Researcher: The target is a cyclic-phosphate processing Receiver domain-containing protein from Flavobacteriales: MELTKRLLFLDDIRYPIEAYHYTKQDIFLRKEWHIVRNYEQFVNRIMEKGLPEMISFDHDLADVHYLKPNADEYTEKTGYDCAKWLIEYCMDNYLDVPKFYCHSMNPVGKKNILSLLENFKQL

The starting design is an 81-residue minibinder: MIKVFKGNELTKEDAEELRDLLREAGFNVSNVDKLIELLSDLKKIYYDEDRAIMFFITKDNILAVADIEDDELYWQILEEV

A model of the two together, with the target as the first chain:
Amino acid sequence: MELTKRLLFLDDIRYPIEAYHYTKQDIFLRKEWHIVRNYEQFVNRIMEKGLPEMISFDHDLADVHYLKPNADEYTEKTGYDCAKWLIEYCMDNYLDVPKFYCHSMNPVGKKNILSLLENFKQL
Amino acid sequence: MIKVFKGNELTKEDAEELRDLLREAGFNVSNVDKLIELLSDLKKIYYDEDRAIMFFITKDNILAVADIEDDELYWQILEEV
């Protein structure tokens, strides 16, 4: 099996190298990152290629909310929604969640994502 | 603002400017001669001051996003251009 791109980076605009700048985590300097920009890409990547070795989450995935005319069209999924989907995927397939990190600069979103994943990991 | 450099025409002055921009953004870059060495084979180098991020195009027309830290070049291929 080809092992390149075993790390999954979820962010609507950034590259892993940008996350290095503010997190100082040397993992973000590795070349093995596959980048997904939204919920659909996140789900499709995992459905197609299986679980990565590690996932780094962002929370805020789209500014499309400013382009949509009403609140019902603001159902864009966040990094938290990706984490919820991941947990259900792992449960349904009898898998453990992979290693995870959150590079989000949104402190509430980061806390919520990490708490969700950590609680599941402990089950 | 985006600053543009050509690797094969990268003067010491250009490299000092780029080093200063990288240091202003918080990267540990000090050796100008090494910086020139790292970048000399690249067709074009773009530095986005607002995002503190570098892109380059290789002689083979590959676009990459890049970082320089501790006088080392890190990069990821984006596309062929």

What is the site like?

Modeller: It includes the target's helical residues P16, I17, E18, Y20, H21, F28 and L29, and its loop residues I13, Y15, R30 and K31. Every structure and binding effect here is computed, and none is measured.

Researcher: What does L78→F do, in the binder's fifth strand?

Modeller: The start has no reliable pose, so L78 has no contacts to assign. The mutant ranks worse, and the start remains the running best. Its pose is also uncertain, leaving the loss unexplained.

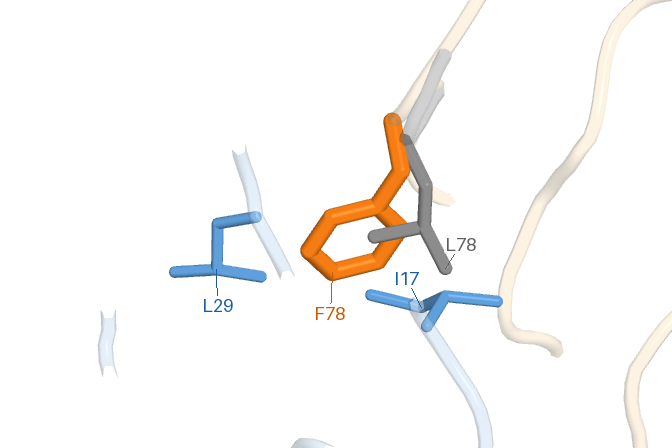
L78→F near target I17 and L29, with the old binder laid onto the new pose (old side chain gray, new orange, target residues blue). Throughout, dashed lines are the polar contacts of just the one model drawn; the text counts only contacts that most of the models share.

Researcher: And I53→R, in the third strand?

Modeller: I53's contacts are likewise unknown. Predicted binding is weaker, so isoleucine stays. Again there is no dependable pose to interpret.

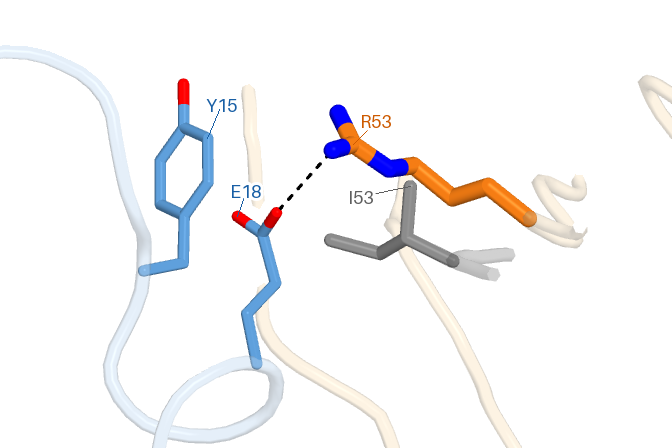
I53→R beside target Y15 and E18.

Researcher: What about F27→R, in a loop?

Modeller: F27 cannot be placed against the target either. This mutant ranks better and becomes the running best. It has a defined pose, with R27 lying against target H21 and hydrogen-bonding to it. Arginine's long, polar side chain probably helps by offering a bond that phenylalanine cannot.

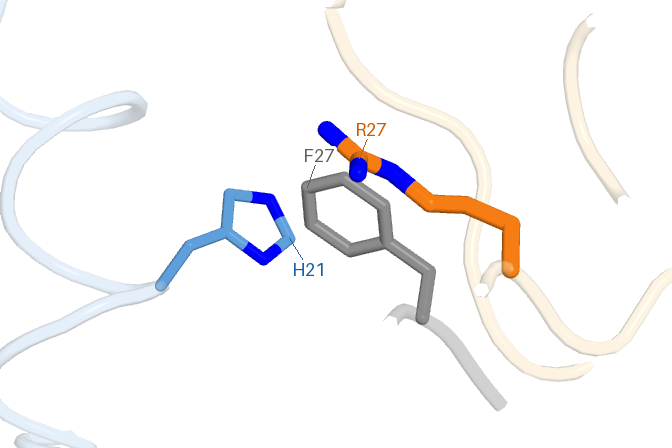
F27→R beside target H21.

Researcher: What happens with V65→E and Q76→M together?

Modeller: V65, in the fourth strand, rests on target Y15. Q76, in the fifth, contacts target P16 and I17 and hydrogen-bonds to the target backbone at F28 and R30. The pair brings a large predicted loss and is dropped. The pose becomes uncertain. Burying a charge or losing the amide's hydrogen bonds could be responsible, but the edits cannot be separated.

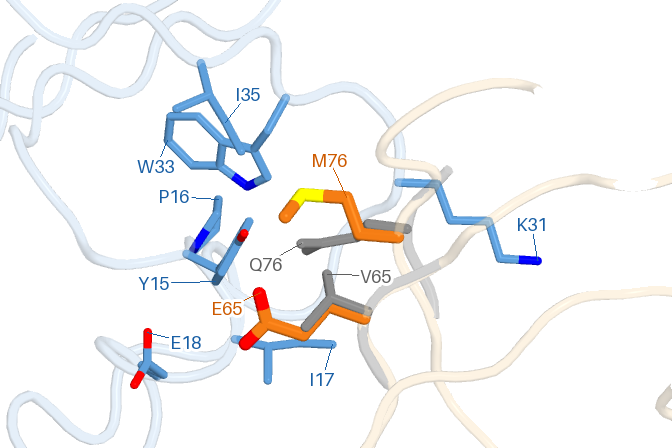
V65→E and Q76→M laid onto the earlier pose, near target Y15, P16 and I17.

Researcher: And Y46→F, in the second strand?

Modeller: Y46 makes no consistent contact with the target. The edit is predicted to be neutral and is not kept. F46 makes none either, so the hydroxyl probably matters little to the interface.

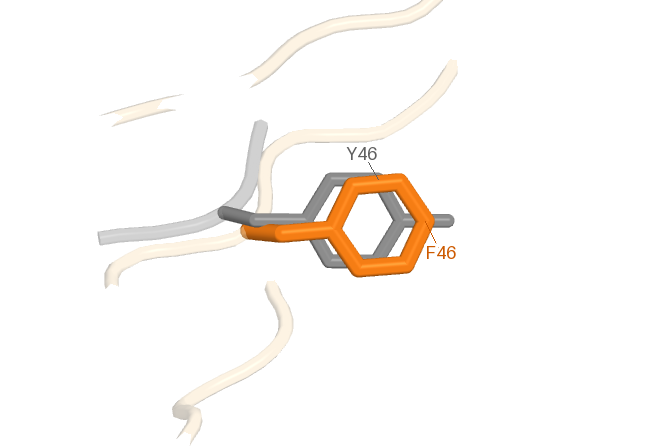
Y46→F, with no target residue close enough to draw.

Researcher: How does R27→P fare?

Modeller: R27 touches and hydrogen-bonds to target H21. With proline the design ranks far worse, so arginine stays. No reliable pose remains, perhaps because proline cannot donate a hydrogen bond and constrains the loop.

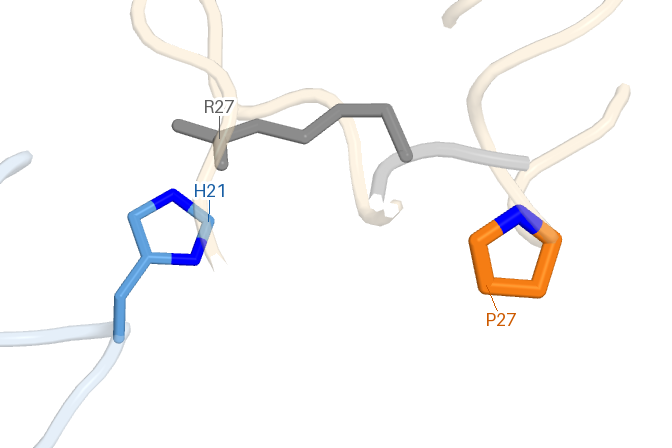
R27→P laid onto the earlier pose, beside target H21.

Researcher: What about W75→E, in the fifth strand?

Modeller: W75 lies against target K31. The mutant is predicted to bind far more weakly and is set aside. Its placement is unresolved. Although glutamate could pair with lysine, this position seems to prefer a broad ring to a negative charge.

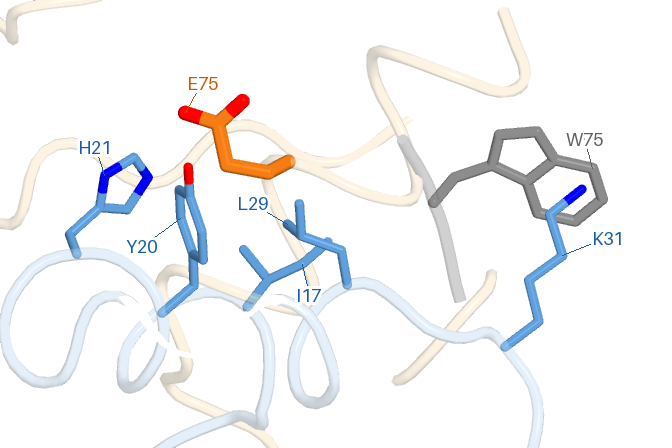
W75→E laid onto the earlier pose, near target I17, L29 and K31.

Researcher: And I53→L combined with W75→Y?

Modeller: I53 contacts target Y15 and E18, while W75 meets target K31. Together the edits give a predicted gain, and both enter the running best. L53 keeps the same partners, Y75 only grazes target I17 and K31, and binder V65 now reaches target I17. The reshaped side chains may let the sheet settle better, but neither edit can be credited alone.

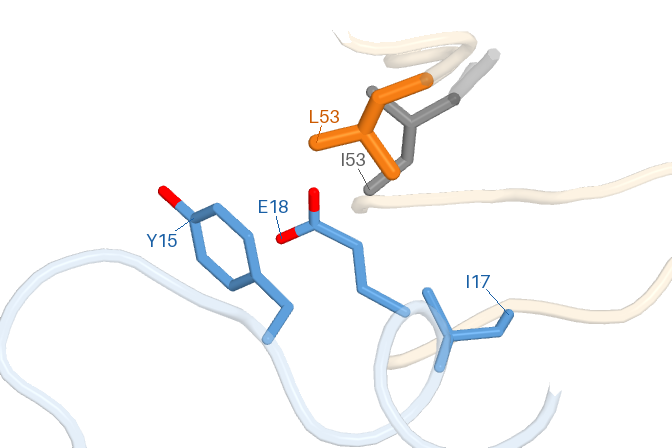
I53→L beside target Y15, I17 and E18.

Researcher: What does R27→K do?

Modeller: In this running best, R27 rests against target H21 without a hydrogen bond. Lysine ranks worse and is not kept. K27 both touches that histidine and hydrogen-bonds to it, so the contacts do not explain the result.

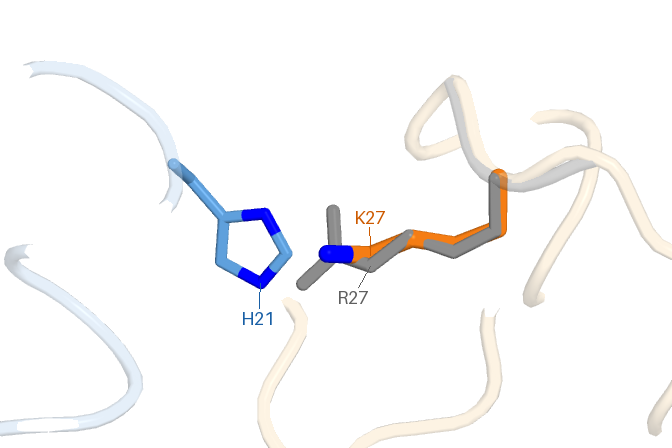
R27→K beside target H21.

Researcher: And E69→I, in the fourth strand?

Modeller: E69 only brushes target H21. Predicted binding is far stronger, making this the running best. I69 nestles against target Y20, H21 and L29, although binder V65 loses its contact with target I17. These aromatic and aliphatic side chains probably suit isoleucine better than a carboxylate, which is costly to remove from water.

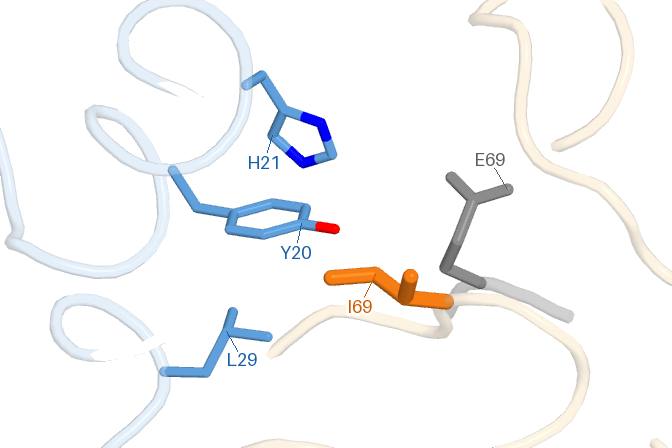
E69→I beside target Y20, H21 and L29.

Researcher: How about R27→D?

Modeller: R27 now both contacts and hydrogen-bonds to target H21. The edit is predicted to be deleterious and is dropped. D27 hardly reaches the histidine, and binder I69 loses it too, while binder V65 regains target I17. Aspartate may be too short, though its charge is also reversed.

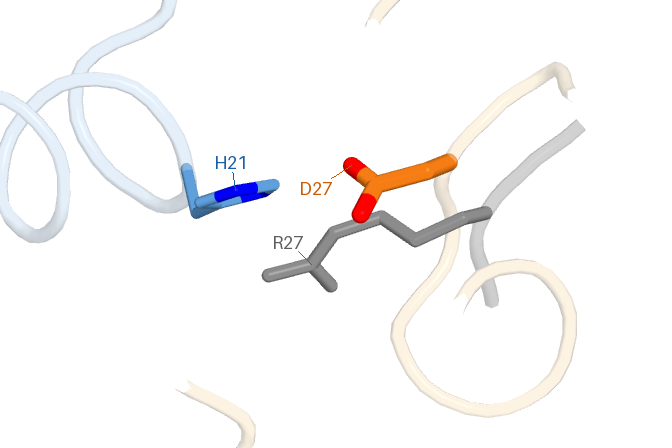
R27→D beside target H21.

Researcher: And D67→N, in the fourth strand?

Modeller: D67 sits against target I17 and hydrogen-bonds to target H21. The mutant ranks far worse, so aspartate stays. N67 keeps both interactions, while binder I69 loses target H21 and binder V65 gains target I17. Those shifts hardly explain so large an effect. Possibly a charged carboxylate is a better partner for the histidine than a neutral amide.

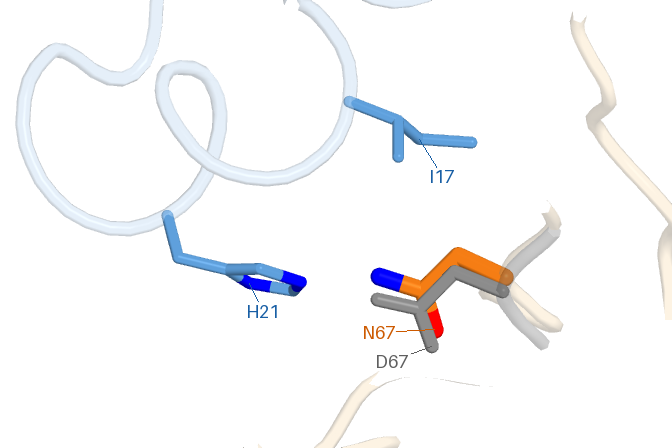
D67→N beside target I17 and H21.

Researcher: What does R27→K do with binder I69 present?

Modeller: R27 starts with both packing and a hydrogen bond at target H21. The mutant is predicted to bind more weakly and is discarded. K27 retains the bond but loses the packing. Since lysine trails in both backgrounds, arginine's flat guanidinium group may fit the histidine better.

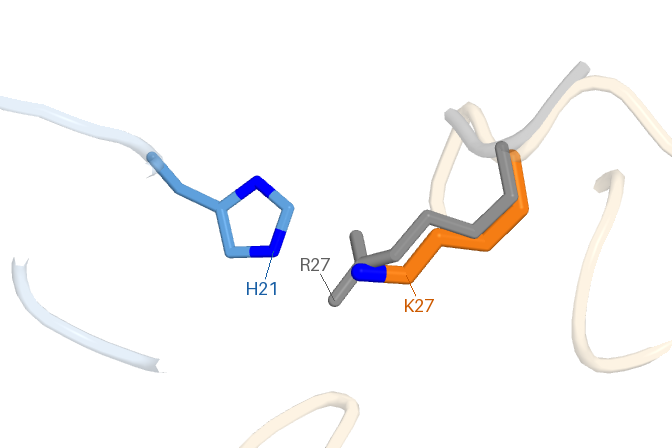
R27→K beside target H21.

Researcher: And Q76→R?

Modeller: Q76 touches target P16 and hydrogen-bonds to the backbone of target F28 and R30. The predicted loss is large, so glutamine stays. The mutant has no dependable pose. Glutamine's amide can both donate and accept hydrogen bonds, a fit that neither bulkier arginine nor the earlier methionine is likely to reproduce.

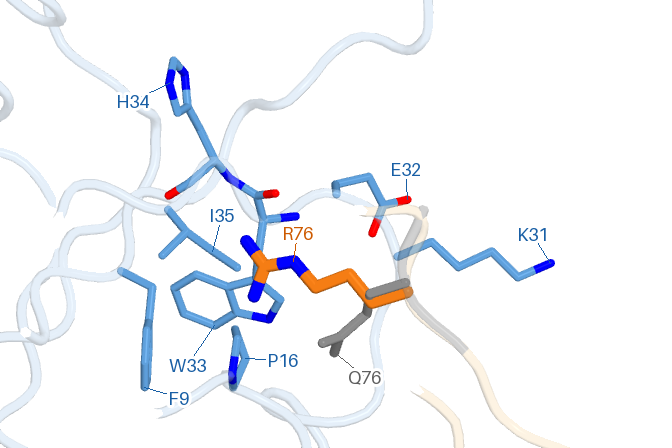
Q76→R laid onto the earlier pose, near target P16, K31, W33 and I35.

Researcher: What about A66→Y, in the fourth strand?

Modeller: A66 makes only glancing contact with target I17. Tyrosine ranks far worse and is rejected. The binder can no longer be placed reliably, suggesting that the ring crowds the interface or the binder's own fold.

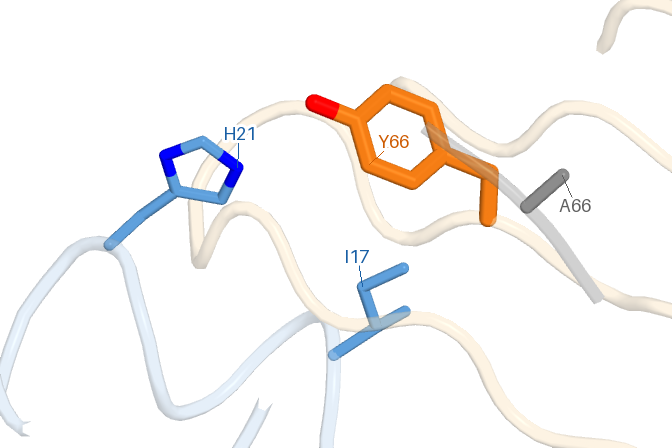
A66→Y laid onto the earlier pose, near target I17 and H21.

Researcher: And R51→I, in a loop?

Modeller: R51 forms a salt bridge with target E18 and a hydrogen bond to the backbone of target I13. Predicted binding is weaker, so arginine remains. I51 merely skims target Y15 and E18. Binder L53 and Q76 pick up target I17, but apparently that cannot replace the polar interactions.

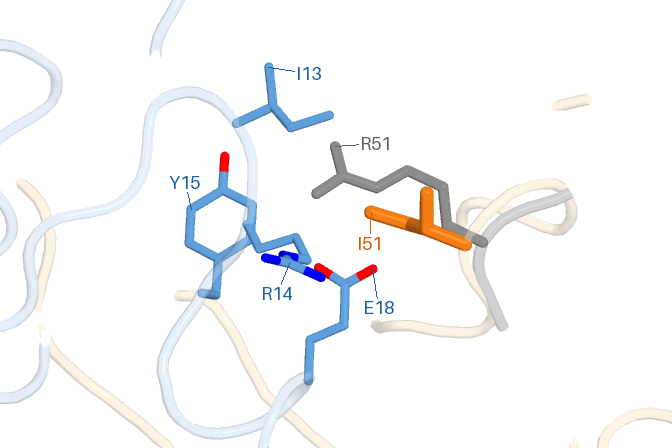
R51→I beside target I13, R14, Y15 and E18.

Researcher: How does F55→V fare, in the third strand?

Modeller: F55 leans on target Y15. The edit is predicted to be deleterious and is not kept. V55 has no lasting target contact, probably because it is too short to reach the tyrosine ring.

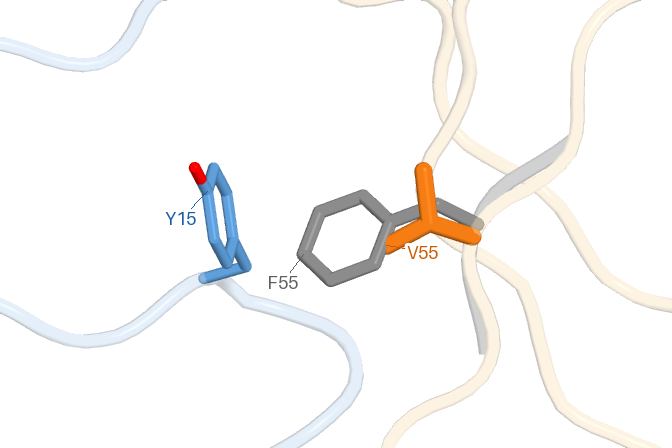
F55→V beside target Y15.

Researcher: Which design ranks best overall?

Modeller: The one carrying F27→R, I53→L, E69→I and W75→Y. It ranks far better than the start, and its interface is predicted with confidence. Its sequence is: MIKVFKGNELTKEDAEELRDLLREAGRNVSNVDKLIELLSDLKKIYYDEDRALMFFITKDNILAVADIIDDELYYQILEEV

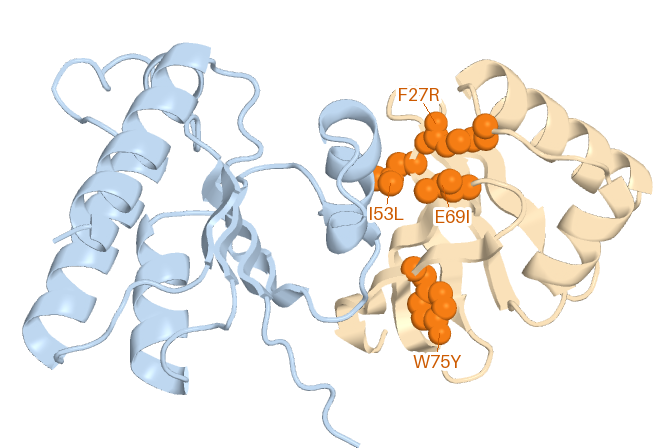
The final complex, with the target pale blue, the binder pale orange and side chains that differ from the start as orange spheres.

Researcher: What does this target want from a binder?

Modeller: The predictions favor a sheet that combines nonpolar packing with well-placed polar groups. Binder I69 covers target Y20, H21 and L29, with binder Y74 also meeting that leucine. Binder L53, F55, V65 and L78 gather around target Y15, and position 55 does better with a ring than with valine. An aromatic residue also suits binder position 75, where the final tyrosine touches and hydrogen-bonds to target K31.

Among the binder's polar residues, they favor R27 and D67 at target H21, R51 at target E18 and the I13 backbone, and Q76 at the backbone of target F28 and R30. They argue against glutamate at binder positions 69 or 75, a bulky ring at 66, proline at 27 and arginine at 76. Even conservative edits such as R27→K and D67→N are predicted to weaken binding, despite preserving most contacts.